# Side-chain changes in a minibinder against a DUF3861 family protein

The binder covers a mostly helical surface of its target, a DUF3861 family protein from Pseudomonadota. Leucines, isoleucines and methionines mix there with charged side chains, while one loop contributes a histidine and two aspartates and another an arginine and a glutamine.

Target sequence: MREHRYRITLEHLATASEGQTLHEPIRFEAGNHDDLFGIIARLRGNGQFDSDTSAQLALGLKLFSEVMLKNRQHPLFEEIQPALRAFIMKLKSQGKPAAQ

Starting minibinder, 93 residues: QDLFDHADEFDRVVRRLRERADRYERDGDDEDAERLRRAARRLDSVAKDIMYFLFSRDNDGERGEEGRRIMRYLERRVDEMAPVLPFARAALQ

The two are predicted to dock like this:
């Protein structure tokens, strides 16, 4: 299956503590088998969270799960895989309200 | 649910097959090691496809028909592993 490819840039906008300096931006590439923009837009449309929270949750979830899917044999993911699957299934069911 | 259980089982068997294949390779039994690695690759390929399907969200628009088509395809892939699992279990005793 082909994958989407993304470039992600993290900019450090403010520090939590006085006297710290901002980090230089970091950039990295990430592949994902899903359209991340579509997933973000869909979660934003559900109304469960505000716009930035929805983007953060959708992006974080898909970036994490793609790493896990590409490394299923790595023991780091052994305990979290069933819980993550349950979470994703629950999120899918709540994002699609029943028709009236 | 059946698909996830199959992928879970396949992943466990793949781990054990690869560990046993590494042991055969260390003992100089390269033919046996490669036989186990071939079985592991077949099971891993099916588990991978199942897991990517289960974690995909992008089927909403055609989910009724395309989702069912993909599930039937994956069920056929699982059925094709019917002879591999008994072989793997015997090899892992």
């Amino acid at each position: 299956m082909r994958e989407h490819r993304y470039r992600i840039t993290l900019e450090h906008l403010a520090t939590a503590s006085e006297g710290q300096t901002l980090h230089e931006p970091i950039r990295f590439e990430a592949g994902n088998h899903d359209d991340l923009f579509g997933i973000i837009a869909r979660l934003r449309g559900n109304g469960q969270f505000d716009s930035d929270t929805s983007a953060q949750l959708a992006l974080g979830l898909k970036l994490f799960s793609e790493v896990m899917l590409k490394n299923r044999q790595h023991p780091l993911f052994e305990e979290i895989q069933p819980a993550l699957r349950a979470f994703i299934m629950k999120l899918k069911s709540q994002g699609k309200p029943a028709a009236q | 649910q059946d698909l996830f259980d199959h992928a879970d089982e396949f992943d466990r068997v793949v781990r054990r097959l690869r560990e046993r294949a590494d042991r055969y390779e260390r003992d100089g039994d390269d033919e046996d090691a490669e036989r186990l690695r071939r079985a592991a690759r077949r099971l891993d390929s099916v588990a991978k496809d199942i897991m990517y399907f289960l974690f995909s969200r992008d089927n909403d628009g055609e989910r009724g028909e395309e989702g069912r088509r993909i599930m039937r395809y994956l069920e056929r892939r699982v059925d094709e592993m019917a002879p591999v699992l008994p072989f793997a279990r015997a090899a892992l005793q």

All structures and effects on binding described here come from computation, not experiment. Each trial makes one change to the binder and is compared with the running best, initially the starting design. A change carries forward only where stated.

## R to K at position 57

Binder R57, in a loop, lies against target K92 and the like-charged R42, with a backbone hydrogen bond to target D34. Lysine is predicted to be tolerated, with no clear gain. It only grazes D34 and K92, which suggests that arginine's contacts bring little net benefit.

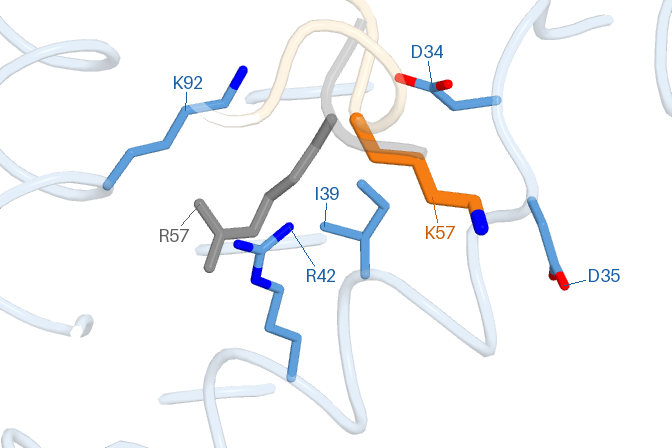
R to K at position 57, with the old side chain gray, the new one orange, and target D34, D35, I39, R42 and K92 blue. In every panel, a dashed line is a polar contact in that particular model; the text follows the consensus of the predictions, so the two can differ.

## A to Q at position 47

A47, in the binder's second helix, makes only glancing contact with target R72. Predicted binding is far weaker with glutamine. No reliable bound arrangement emerges, so a lack of room for the longer side chain is only a possibility.

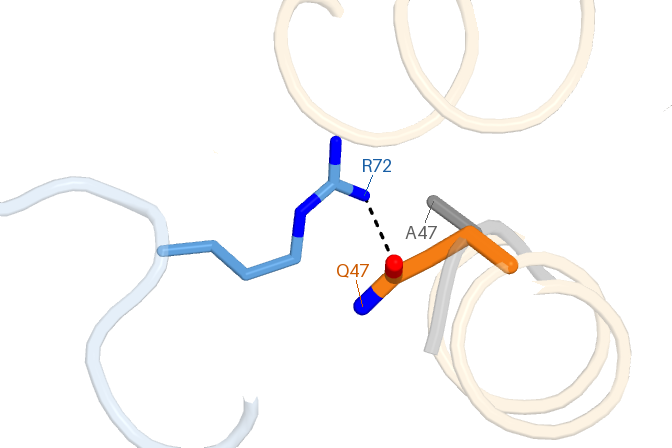
A to Q at position 47, beside target R72.

## A to L at position 47

The same alanine near target R72 now becomes leucine. This change is disfavored by the calculation, and the binder's placement is again uncertain. With both a polar and a nonpolar replacement losing ground, small size seems to matter here.

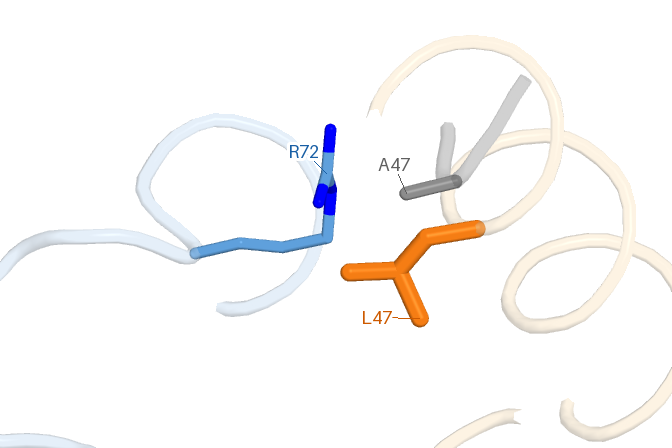
A to L at position 47, beside target R72.

## S to W at position 56

Binder loop residue S56 hydrogen-bonds to target D34 and has a backbone hydrogen bond to target K92. Tryptophan underperforms in silico. The complex cannot be modelled with confidence, but a bulky ring plausibly cannot replace a small hydroxyl next to the aspartate.

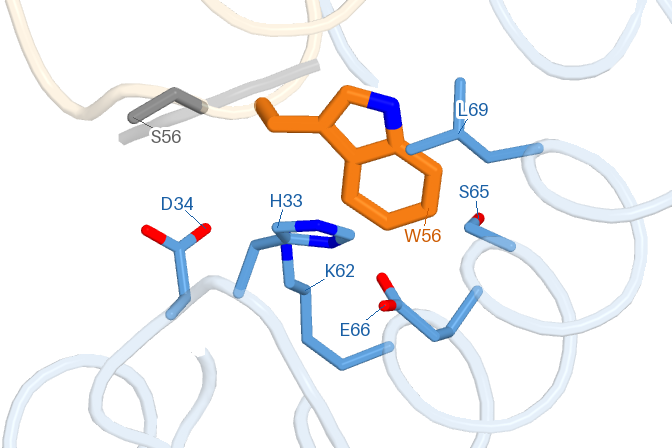
S to W at position 56, with target H33, D34, K62, S65, E66 and L69.

## Y to Q at position 52

Y52, on the binder's second helix, rests against target H33 and L69. Glutamine is expected to reduce affinity. There is no dependable structure to inspect, though the histidine and leucine may need the broad face of an aromatic ring.

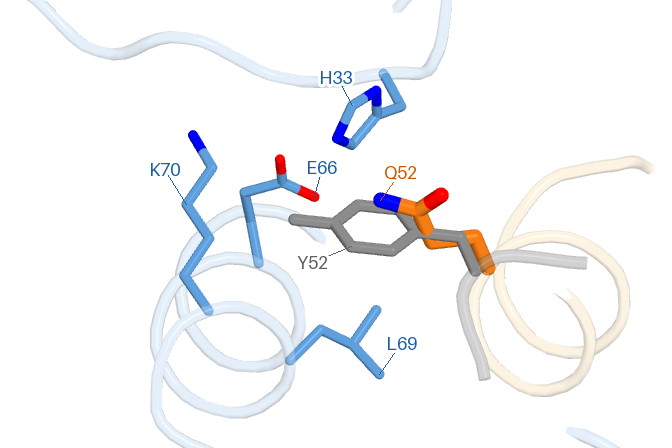
Y to Q at position 52, with target H33, E66, L69 and K70.

## D to N at position 11

D11, on the binder's first helix, packs against target R72 and forms a salt bridge with it, alongside a backbone hydrogen bond to target Q73. Asparagine is favored by the calculation and joins the running best.

N11 stays against R72 and hydrogen-bonds to both target residues. Binder V14 and R15 now reach target Q73, and binder F4 reaches target Q81, while some second-helix contacts disappear. An amide can donate as well as accept hydrogen bonds, which may suit this loop better than a charge does.

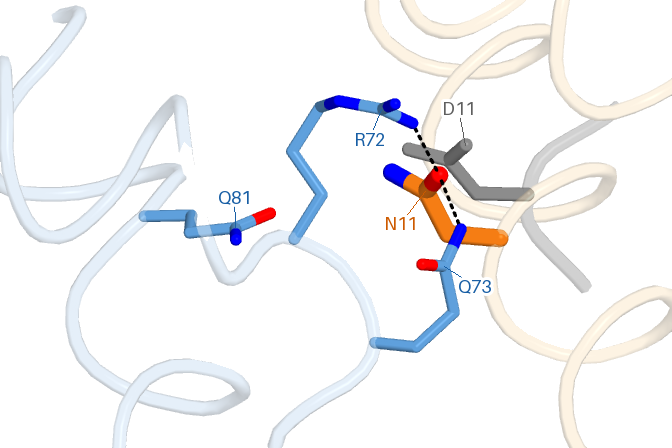
D to N at position 11, with target R72, Q73 and Q81.

## K to R at position 48

Binder K48, in the second helix, leans on target R72. Arginine leaves predicted binding about the same. It makes the same contact, so either long, positive side chain appears adequate.

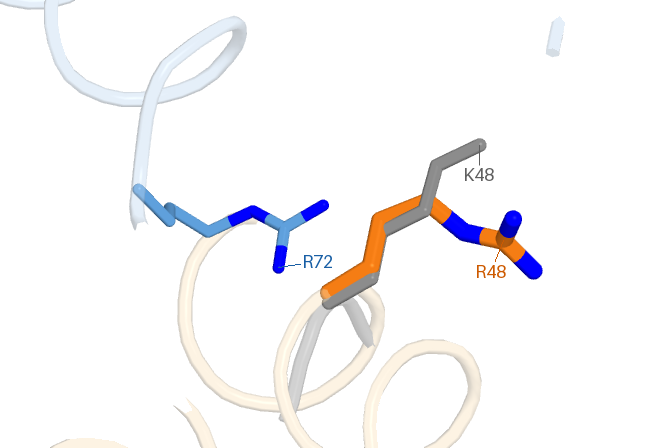
K to R at position 48, beside target R72.

## V to N at position 14

V14, in the binder's first helix, sits against target Q73. The change to asparagine is predicted to be damaging. N14 still touches Q73, but binder D44 loses its hydrogen bond to that residue. Valine's compact nonpolar shape may help hold the glutamine in place.

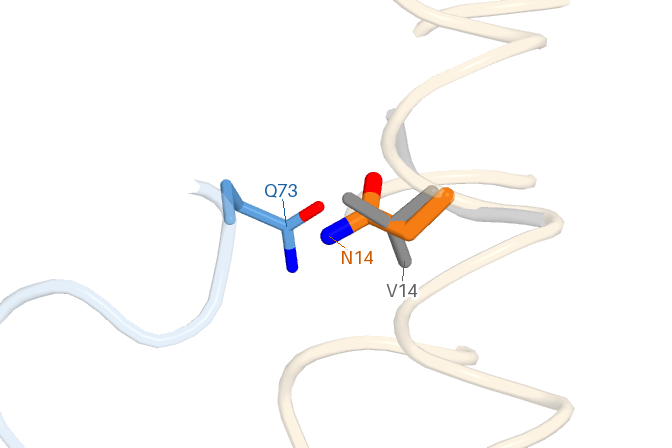
V to N at position 14, beside target Q73.

## R to M at position 57

In the running best, binder R57 touches target I39, keeps its backbone hydrogen bond to target D34 and remains near the positive target R42. Methionine outperforms it in silico and is carried forward.

M57 nestles among target I39, L61, K62, L91 and K92, with backbone hydrogen bonds to D34 and R42. A flexible, uncharged side chain probably suits this pocket of aliphatic residues and lysine stems, and it also removes a likely repulsion.

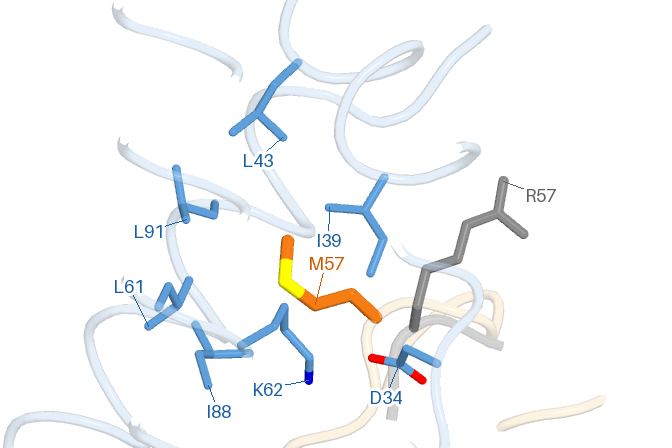
R to M at position 57, with target D34, I39, L43, L61, K62, I88 and L91.

## D to Y at position 60

Binder loop residue D60 has a backbone hydrogen bond to target K96. Tyrosine is expected to leave affinity essentially unchanged. It lies against target R42, K92 and G95 instead, and the contacts do not explain why this packing brings no gain.

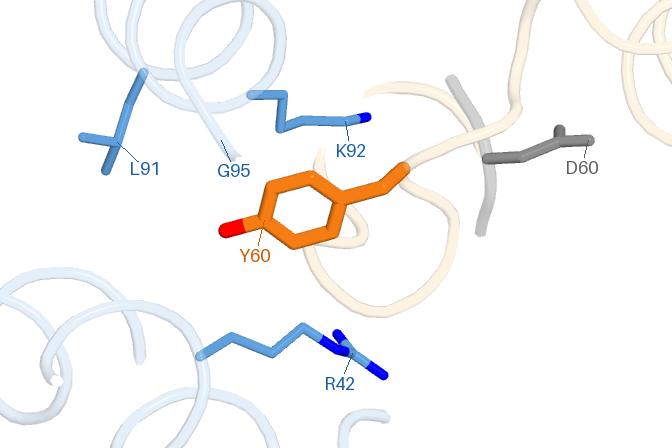
D to Y at position 60, with target R42, L91, K92 and G95.

## F to N at position 4

F4, early in the binder's first helix, covers target Q81, P82 and R85. With asparagine, predicted binding is weaker. N4 retains only R85, and binder N11 and V14 lose contacts with the target loop at R72 and Q73. The large ring likely helps seat the whole helix.

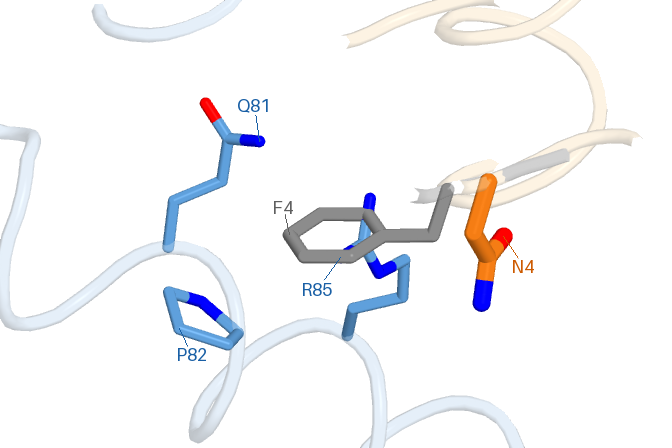
F to N at position 4, with target Q81, P82 and R85.

## M to H at position 57

Binder M57 occupies the pocket lined by target I39, L61, K62, L91 and K92. Histidine is disfavored by the calculation. It hydrogen-bonds to target K62 and touches I88, but gives up L61 and L91. A rigid, polar ring seems a poorer match for these leucines than methionine.

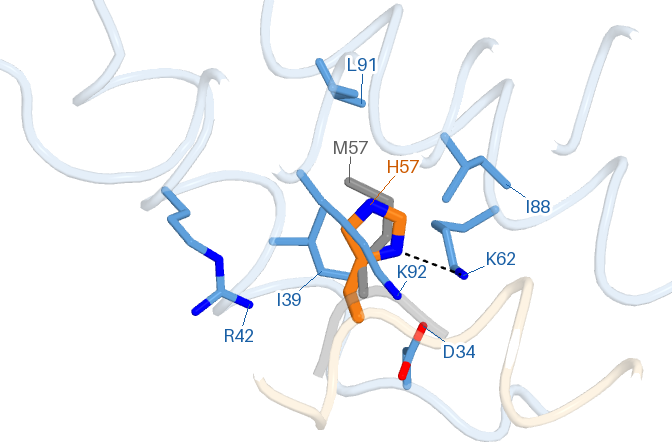
M to H at position 57, with target D34, I39, R42, K62, I88, L91 and K92.

## R to Q at position 18

R18, on the binder's first helix, just brushes target Q73. The change is predicted to be neutral. Q18 has no consistent contact with the target, suggesting that this position lies outside the working interface.

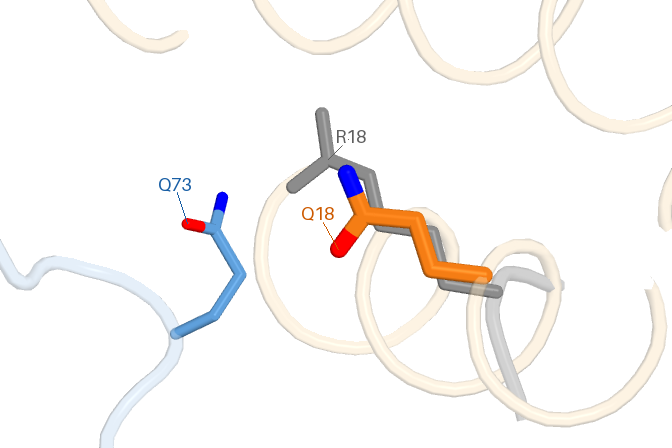
R to Q at position 18, with target Q73.

## D to T at position 44

From the second helix, binder D44 forms a salt bridge with target R72 and a hydrogen bond with target Q73. Threonine is expected to reduce affinity sharply. It scarcely reaches R72, binder N11 loses its hydrogen bond to that arginine, and binder V14 and R15 come away from Q73. The carboxylate appears to organize this whole cluster.

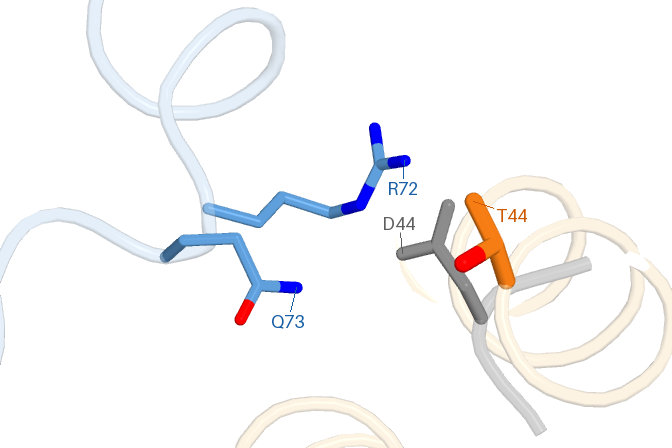
D to T at position 44, with target R72 and Q73.

## M to A at position 57

This trial trims binder M57, which reaches target I39, L61, K62, L91 and K92, to a methyl group. Alanine underperforms in silico. Only the contact with target I39 and the backbone hydrogen bond to target D34 remain. Since alanine is also uncharged, methionine's advantage over it probably comes from filling the pocket.

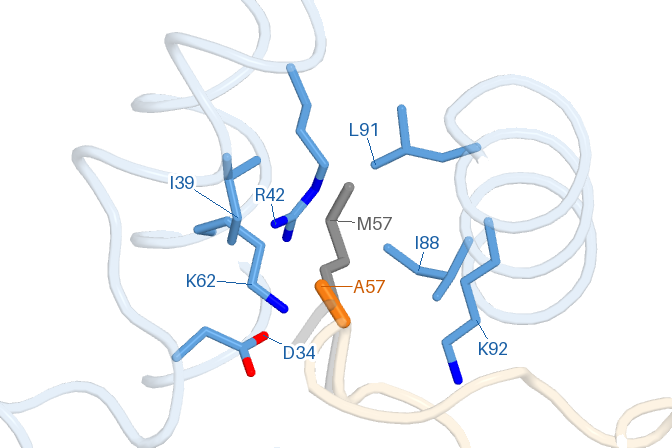
M to A at position 57, with target D34, I39, R42, K62, I88, L91 and K92.

## D to R at position 8

D8, on the binder's first helix, hardly meets target Q81. Arginine is predicted to be advantageous and enters the running best.

R8 hydrogen-bonds to target Q81 and the backbone of target E78, and rests on target P82. Binder R12 gains a salt bridge with E78 and binder R15 meets target P75, although binder N11 loses its hydrogen bond to target R72. Arginine's reach likely closes a gap, and its charge may be more welcome near the glutamate.

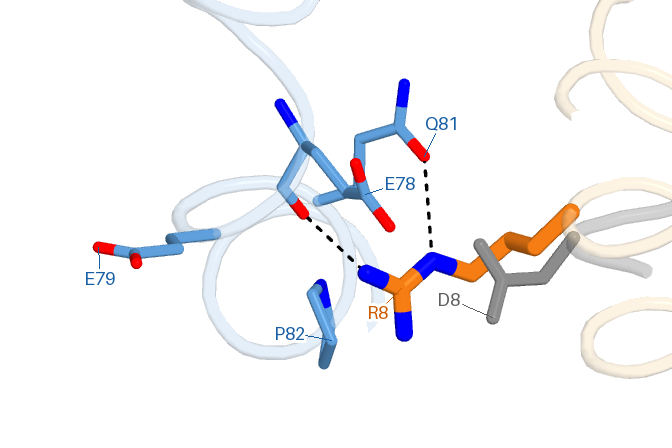
D to R at position 8, with target E78, E79, Q81 and P82.

## D to F at position 44

Phenylalanine replaces binder D44, the salt-bridge partner of target R72 and hydrogen-bond partner of target Q73. Predicted binding is weaker. F44 lies against both residues and makes a backbone hydrogen bond to R72, but Q73 loses its hydrogen bond with binder N11 and its contact with binder V14. The packing may soften the loss relative to threonine without replacing the carboxylate.

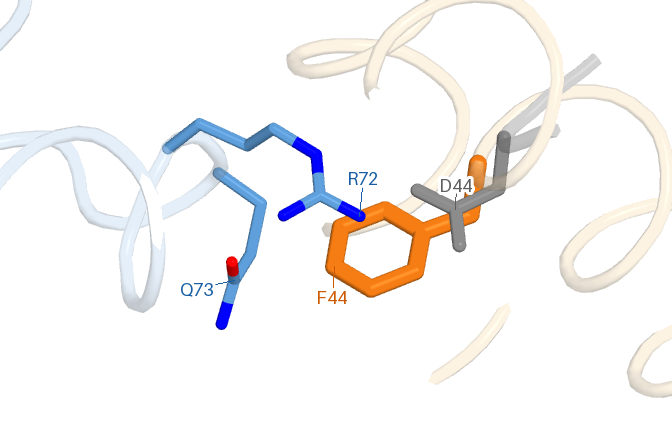
D to F at position 44, with target R72 and Q73.

## The design with R8, N11 and M57

The best design overall combines D to N at position 11, R to M at position 57 and D to R at position 8. Its predicted binding is far stronger than that of the start, and its interface is modelled with confidence.

Final sequence: QDLFDHAREFNRVVRRLRERADRYERDGDDEDAERLRRAARRLDSVAKDIMYFLFSMDNDGERGEEGRRIMRYLERRVDEMAPVLPFARAALQ

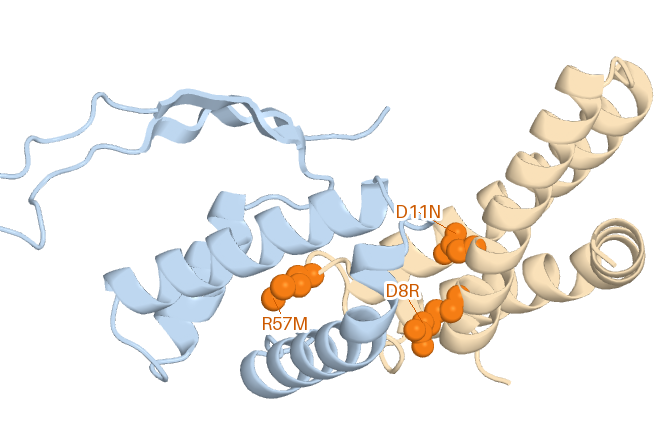
The whole final complex, with the target pale blue, the binder pale orange and the side chains that differ from the start as orange spheres.

Around target R72 and Q73, the predictions favor a polar network built on binder D44 and N11, supported by a nonpolar V14. Along target E78 to R85, they favor a long, positive hydrogen-bond donor at binder position 8 and an aromatic ring at position 4. The target pocket around I39 and L91 prefers a flexible hydrophobic side chain at binder position 57, with a small hydroxyl at position 56 for target D34 and an aromatic at position 52 for target H33 and L69. Binder F55 covers target M68, L69, L84 and I88 in the model, though no trial tests it.

Binder positions 18, 48 and 60 accept the replacements tried without benefit. The predictions argue against adding bulk at 47 or 56, removing the carboxylate at 44, putting polar amides at 4, 14 or 52, and placing a positive, polar or very small side chain at 57.